The starting design is a nanobody of 122 residues, modelled against a PepSY domain-containing protein from Rhizobium. It lies along a helix of the target, with its CDR3 loop reaching over to the edge of a neighbouring strand.

Target sequence: MNATSEQHAISLAKAFATEKGLRFEEPISARHLAVDQYLVTFAVEGASDPNTVIDPPEFIVQVDLGRNEVTLLPAM

Starting binder sequence: QVQLQESGGGLVQAGGSLRLSCAASGNLSSILAMGWYRQAPGKERELVAGIYSVGLIYYADSVKGRFTISRDNAKNTVYLQMNSLKPEDTAVYYCAVTRLPDDDDSRFSIYWGQGTQVTVSS

Co-folded model of the target and the binder:
């Protein structure tokens, strides 16, 4: 796994989330799924605020650098 | 549907500087990233620097502290300022734009410029 590829995947996932109007906050984490495939997990903005209830509190973007794909994963 | 025009390459002695420019035109909606790749003879194309729609900037470890990427949004132009050039920076440099073409399609497209030669002599 190349650290450069992971950083690129995270940056693309952030750009994608912003382009789709998805609001999020730190932390953002990435998990290597397969060759050139990353799962990038975002906390929904406000999920850490005890005065709000957000369900689900996270969303996941899959980045496939080999197939040039960026996908918002369904909640299921 | 995106046209990229690169300029600024050339021959320079080690330690010198060059500034690359890439003017983008055509359909510029839904851009995720703009950046520079390079390819030396016999090597694979590598990402050198990227600037993302959210303002994040990426640099390859080999160029950190020497290269600076910037963007002029009014001109849809991205720049690569290359300082302290080394012979190992010799390559064809390609401008690239990553664009998300449709809401129903998750596939992004990468558009490439023609490339501009950078040659660093010792």
């Amino acid at each position: 796994m190349n650290a450069t590829s992971e950083q690129h995947a995270i940056s693309l996932a952030k750009a994608f989330a912003t382009e789709k109007g998805l609001r999020f906050e730190e932390p953002i984490s990435a998990r290597h799924l397969a060759v050139d495939q990353y799962l990038v997990t975002f906390a929904v903005e406000g999920a850490s605020d005890p005065n709000t209830v957000i369900d689900p509190p996270e969303f996941i973007v899959q980045v496939d650098l080999g197939r040039n794909e960026v996908t918002l994963l369904p909640a299921m | 549907q995106v046209q990229l025009q690169e300029s600024g390459g050339g021959l320079v002695q080690a330690g010198g500087s060059l500034r690359l420019s890439c003017a983008a035109s055509g359909n510029l909606s839904s851009i995720l990233a703009m950046g520079w790749y390079r390819q030396a003879p016999g090597k694979e194309r590598e990402l050198v620097a990227g600037i993302y729609s959210v303002g994040l900037i990426y640099y390859a470890d080999s160029v950190k502290g020497r290269f600076t990427i910037s963007r002029d949004n009014a001109k849809n132009t991205v720049y690569l300022q290359m300082n302290s050039l080394k012979p190992e920076d010799t390559a064809v440099y390609y401008c690239a734009v990553t664009r998300l073409p449709d809401d129903d399609d998750s596939r992004f497209s990468i558009y490439w410029g023609q490339g501009t030669q950078v040659t660093v002599s010792s």

Residues are numbered sequentially along each chain, not by an antibody scheme. In the binder's CDR2, Tyr58 hydrogen bonds to target Thr4 and Tyr52 to target His8, while Val54 and Leu56 together cover target Ser11, Lys14 and Thr18. The binder's framework residue Leu47 also meets His8. In CDR1, Ser30 hydrogen bonds to target Glu19 and Leu32 rests on target Ala15. In CDR3, Leu100 lies against target Phe16, and Ser106 and Phe108 pair their backbones with target Val70 and Asn68, respectively.

All structures and binding effects described here are computed, not measured. Each round alters the parent, meaning the best design so far, and is judged against it.

## Round 1: Y58V

With Y58V in place, the binder is predicted to outbind the parent by a wide margin. This CDR2 position gives up its hydrogen bond and packing with target Thr4, and the valine settles against target Gln7. Binder Leu47 gains a contact with Thr4. The smaller side chain may let the binder sit more comfortably on this end of the helix, although the contacts alone do not explain so large a gain. Y58V is carried forward.

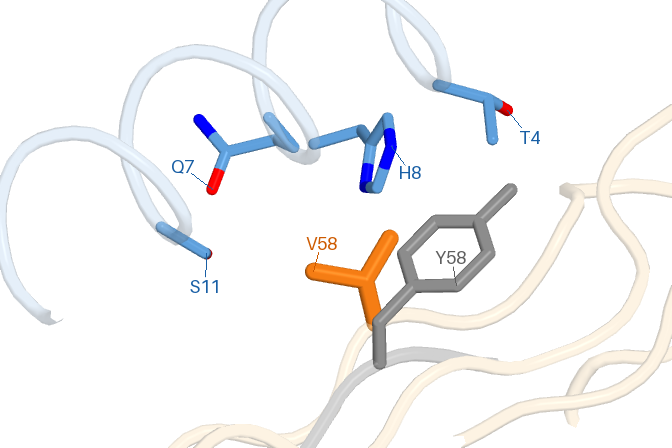
Y58V is shown with the old side chain in gray, the new one in orange, and target Thr4, Gln7, His8 and Ser11 in blue. Each close-up shows one of several predicted models, with close polar atoms joined by dashes; the text goes by what most predictions agree on, which may be fewer bonds.

## Round 2: Y52T

The Y52T variant is expected to bind far less tightly than the parent. In CDR2, Tyr52 hydrogen bonds to target His8 and lies across His8, Ser11 and Leu12. With threonine, the binder cannot be placed reliably on the target. Threonine also has a hydroxyl, but is probably too short to span the surface covered by the ring. Tyr52 stays.

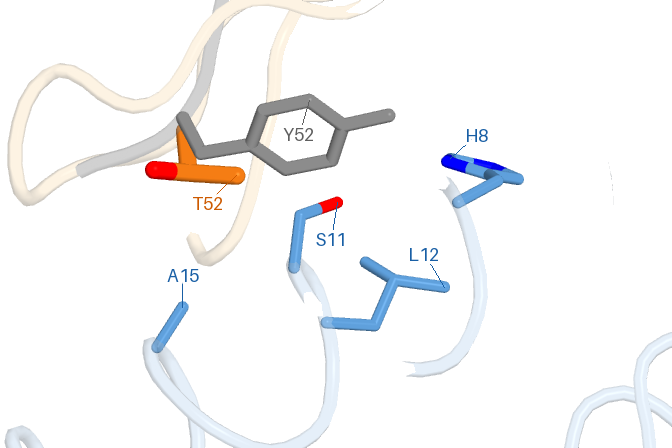
Y52T is shown beside target His8, Ser11, Leu12 and Ala15.

## Round 3: T98I and P101S

Consider T98I and P101S, both in CDR3, which together improve predicted binding. Binder Thr98 only grazes target Leu12, whereas isoleucine makes a proper nonpolar contact with it. Position 101 has no lasting contact as either proline or serine, but binder Asp105 now meets target Lys20. Better coverage of Leu12 is a plausible cause, as is a loop freed from proline's constraint, and this round cannot separate them. Both changes are carried forward.

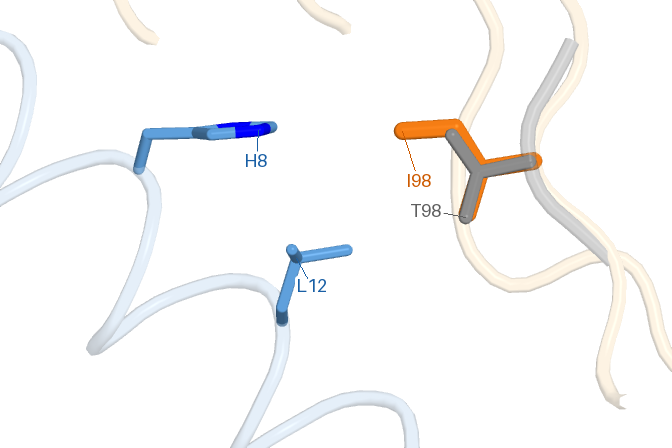
T98I is shown with target His8 and Leu12.

## Round 4: L100R

As far as binding the target goes, L100R is predicted to be detrimental. The arginine in CDR3 keeps leucine's contacts with target Phe16 and Glu19 and adds a salt bridge to Glu19. Elsewhere, binder Arg107 reaches target Glu69, while binder Asp105 leaves target Lys20. The new ion pair may not repay that loss and the cost of drawing a charge out of water beside a phenyl ring. Leu100 stays.

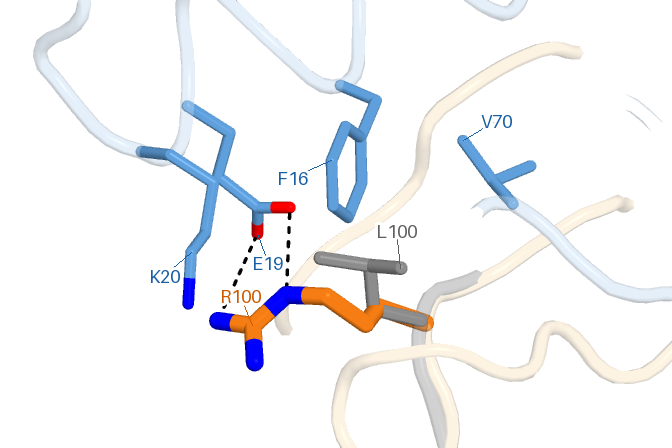
L100R is shown among target Phe16, Glu19, Lys20 and Val70.

## Round 5: F108M

Given F108M, the variant is expected to roughly equal the parent in binding. Phe108 of CDR3 sits between helix and strand, touching target Leu12, Asn68, Glu69 and Val70. Methionine keeps all of these but Glu69, and preserves the backbone hydrogen bond to Asn68. A flexible nonpolar chain seems an adequate substitute for the ring, but it brings no gain and is not adopted.

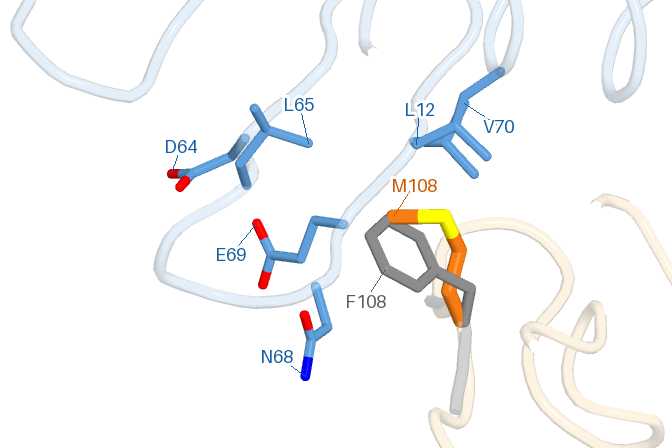
F108M is shown with target Leu12, Asn68, Glu69 and Val70.

## Round 6: Y52Q and Y59L

In this binder, Y52Q with Y59L sharply reduces predicted binding. Of these CDR2 tyrosines, Tyr52 engages target His8, Ser11 and Leu12, while Tyr59 merely brushes target Thr4 and Gln7. The variant has no dependable bound arrangement. Round 2 makes the loss of Tyr52 the likelier cause, though an effect of Y59L cannot be excluded. Neither change is kept.

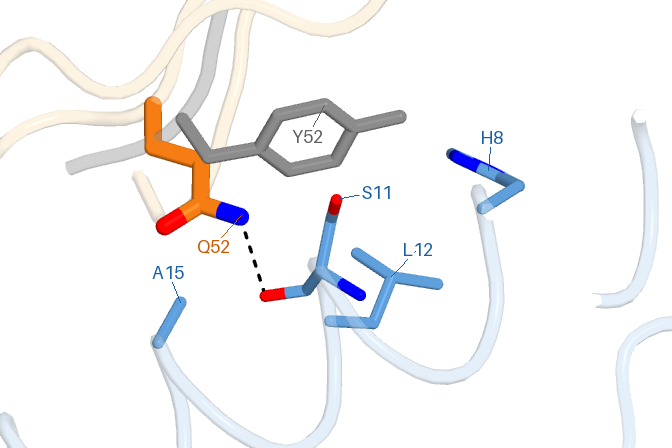
Y52Q is shown beside target His8, Ser11, Leu12 and Ala15.

## Round 7: L56Y

With L56Y in place, the modelled binder appears to match the parent. Leucine at this CDR2 position touches target Ser11 and Lys14, whereas tyrosine touches only Ser11. Farther away, binder Arg107 picks up target Glu69. Extra aromatic bulk seems to offer this polar patch little, and the parent stands.

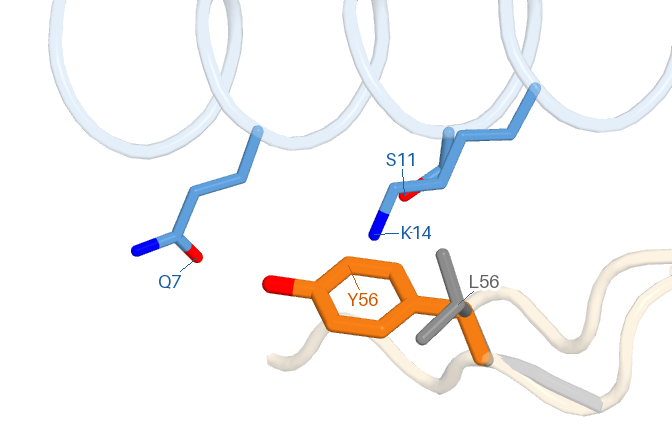
L56Y is shown near target Gln7, Ser11 and Lys14.

## Round 8: F108P

The F108P variant is predicted to bind much less tightly than the parent. Proline still touches target Glu69 and Val70 but loses target Leu12. A hydrogen bond to target Asn68 remains, though it no longer joins backbone to backbone. Proline has no amide hydrogen and restricts the chain's geometry, so it probably disrupts CDR3's pairing with the strand. New contacts from binder Ser30 to target Glu19, and from binder Leu32 to target Phe16 and Glu19, do not compensate. Phe108 stays.

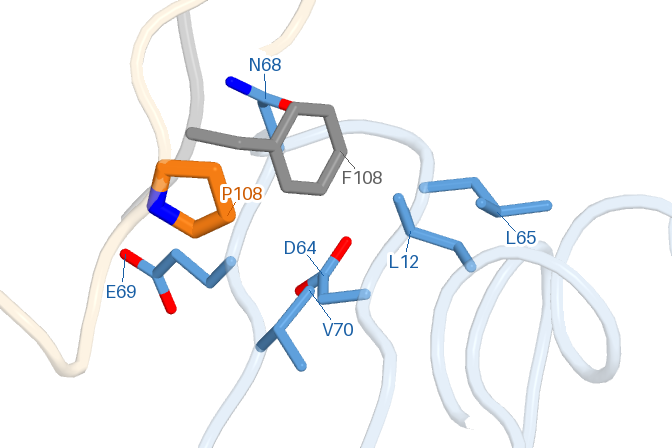
F108P is shown with target Leu12, Asn68, Glu69 and Val70.

## Round 9: F108L

Consider F108L, which leaves predicted binding about where it was. Leucine retains the backbone bond to target Asn68 and rests against Asn68 and Val70, but does not reach target Leu12 or Glu69. Binder Leu32 also leaves Leu12, gaining target Phe16 and Glu19. Beside the proline result, this suggests that backbone pairing matters more than the ring's full reach. The change is not kept.

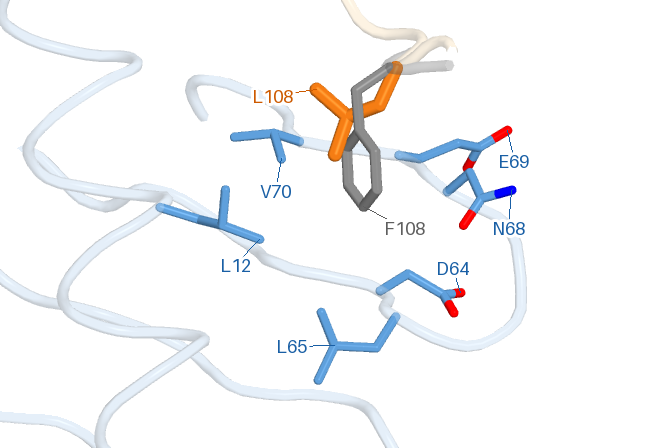
F108L is shown beside target Leu12, Asn68, Glu69 and Val70.

## Round 10: S106T and F108L

Given S106T and F108L, the variant is expected to bind about as well as the parent. Binder Leu108 behaves as before, and binder Leu32 trades target Leu12 for Phe16. Threonine at CDR3 position 106 makes the same main-chain hydrogen bond to target Val70 as serine, which probably explains why its extra methyl group goes unnoticed. Neither change is adopted.

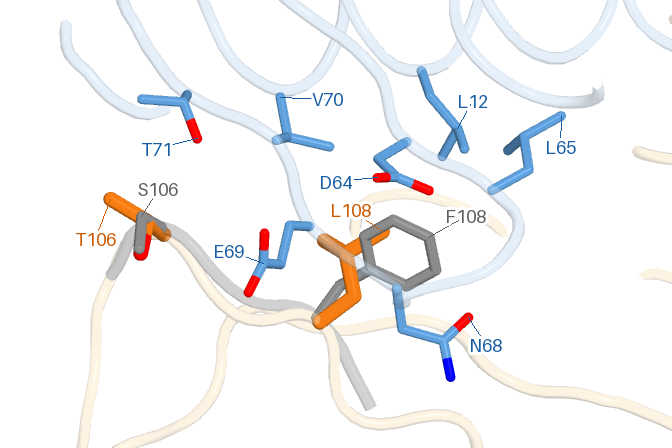
S106T and F108L are shown with target Leu12, Asn68, Glu69, Val70 and Thr71.

## Round 11: L56D

In this binder, L56D boosts predicted binding. Aspartate preserves leucine's contacts with target Ser11 and Lys14, and adds a hydrogen bond to the serine and a salt bridge to the lysine. A short carboxylate can satisfy both a hydroxyl and a positive charge, which neither leucine nor tyrosine does here. That complementarity is the likely source of the gain, and L56D is carried forward.

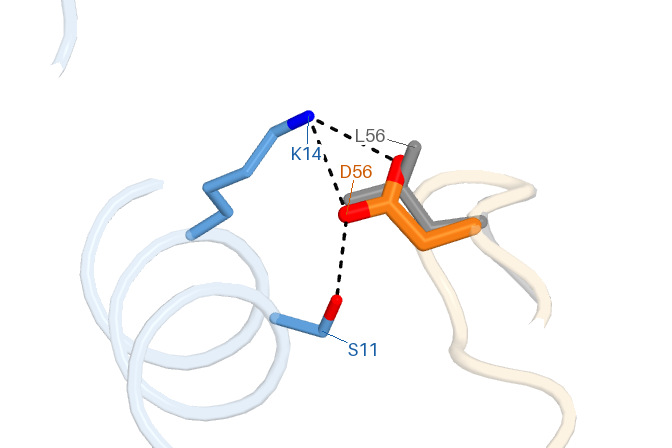
L56D is shown with target Ser11 and Lys14.

## Round 12: S106F

With S106F in place, the binder is predicted to match the parent. The backbone bond to target Val70 survives, and the ring adds a contact with target Thr71 to no evident benefit. As with threonine, the position appears to work through its main chain. Ser106 stays.

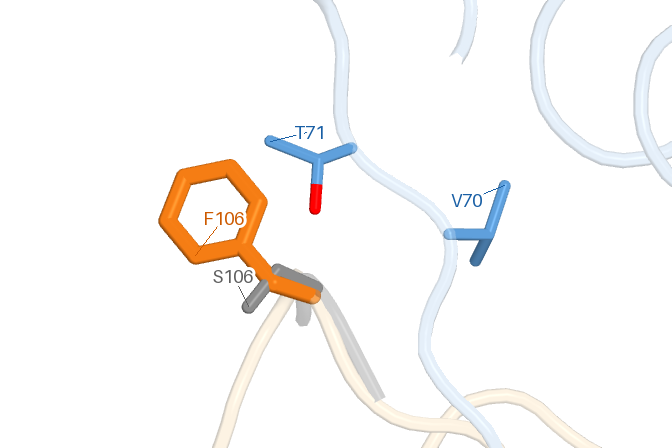
S106F is shown beside target Val70 and Thr71.

## Round 13: D102E

The D102E variant should, by prediction, bind as well as the parent. Neither acid at this CDR3 position holds a consistent contact with the target, so lengthening the side chain while keeping its charge presumably leaves the interface undisturbed. Asp102 stays.

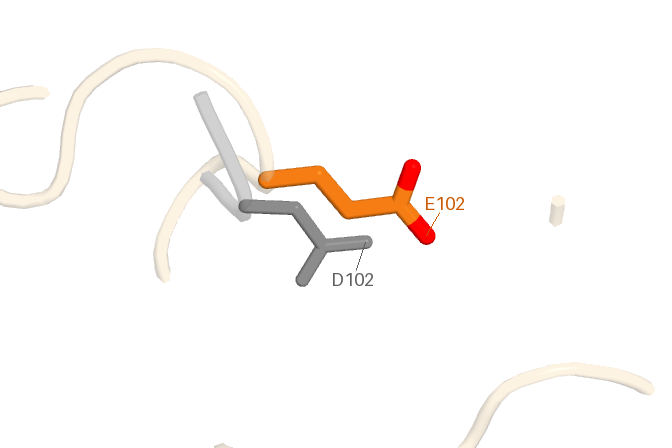
D102E is shown with no target residue near enough to draw.

## Round 14: F108G

Consider F108G, which worsens computed binding. Glycine loses target Leu12 and only skims target Asn68, Glu69 and Val70. The backbone bond to Asn68 disappears, as does the one between binder Ser106 and target Val70. Binder Ser30 and Leu32 gain the same helix contacts as in the proline variant, again without making up the loss. A sizeable side chain at 108 probably holds this stretch of CDR3 in position for pairing. Phe108 stays.

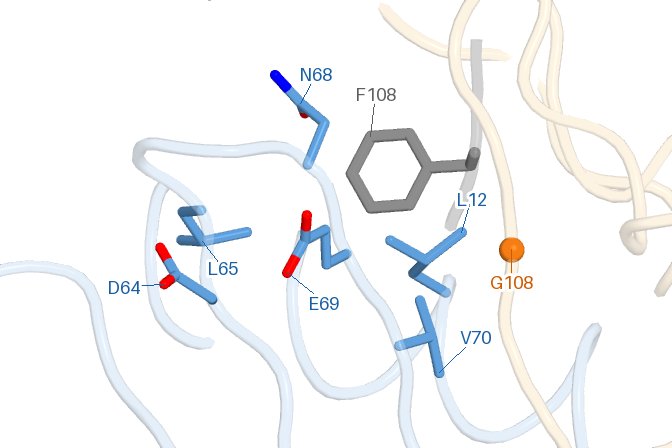
F108G is shown with target Leu12, Asn68, Glu69 and Val70.

## Round 15: A33G

As far as binding the target goes, A33G is predicted to be neutral. Ala33 in CDR1 makes only glancing contact with target Leu12, and glycine makes none that persists. The methyl group seems to contribute little, and the parent stands.

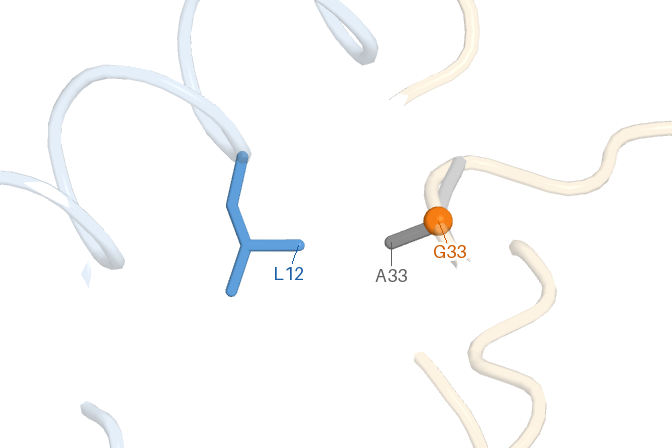
A33G is shown near target Leu12.

## Round 16: V58L

Given V58L, the variant is expected to equal the parent in binding. Valine in CDR2 touches target Gln7, and the longer leucine also reaches target Thr4 and His8. The wider footprint brings no clear advantage, suggesting that either aliphatic residue fits where tyrosine is less at ease. Val58 stays.

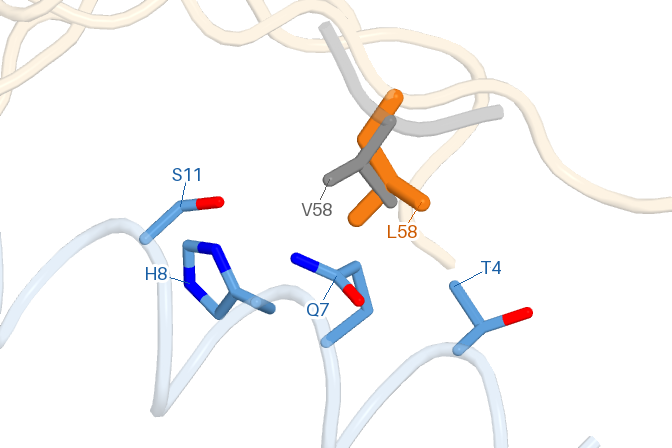
V58L is shown with target Thr4, Gln7, His8 and Ser11.

## Round 17: F108L

In this binder, which now carries Asp56, F108L does not appreciably alter predicted binding. Leucine again gives up target Leu12 and Glu69 while keeping Asn68, Val70 and the backbone bond. Binder Leu32 gains target Phe16 and Glu19. The tolerance seen in round 9 thus holds in a second parent, and the change is not adopted.

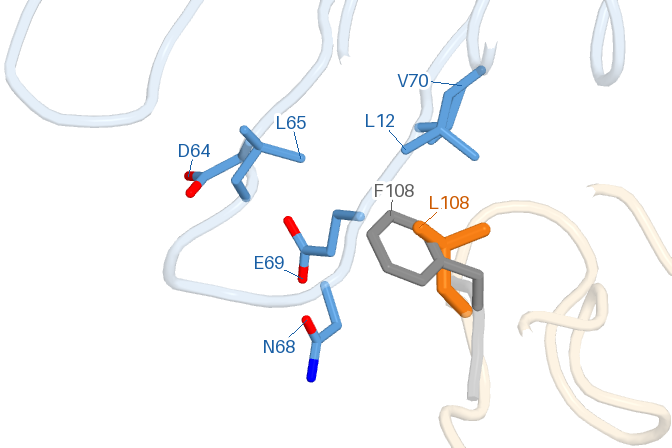
F108L is shown among target Leu12, Asn68, Glu69 and Val70.

## What the target asks of a binder

The best design overall is the one from round 11. It carries L56D, Y58V, T98I and P101S, has a confidently modelled interface, and is predicted to bind far better than the start.

Final binder sequence: QVQLQESGGGLVQAGGSLRLSCAASGNLSSILAMGWYRQAPGKERELVAGIYSVGDIVYADSVKGRFTISRDNAKNTVYLQMNSLKPEDTAVYYCAVIRLSDDDDSRFSIYWGQGTQVTVSS

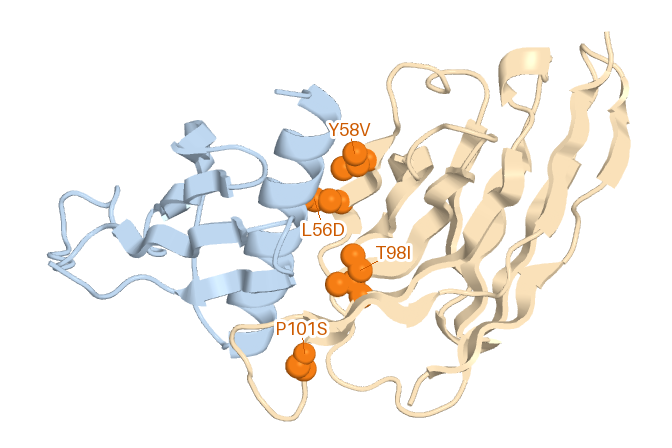
The final complex is shown with the target in pale blue, the binder in pale orange, and the side chains that differ from the start as orange spheres.

The predictions favor a binder that covers the target's helix while pairing with its strand. Along the helix, they favor tyrosine at binder position 52, against target His8, Ser11 and Leu12; both variants lacking it fare far worse. They prefer valine or leucine to tyrosine at 58, and aspartate at 56 to complement target Ser11 and Lys14. Leucine is preferred to arginine at 100, beside target Phe16. Isoleucine at 98, over target Leu12, is supported only in combination with Ser101.

Along the strand, the predictions favor intact backbone hydrogen bonds from binder positions 106 and 108 to target Val70 and Asn68. Position 106 accepts serine, threonine or phenylalanine. Position 108 calls for a substantial nonpolar side chain, with phenylalanine, methionine and leucine serving about equally, while glycine and especially proline are best avoided.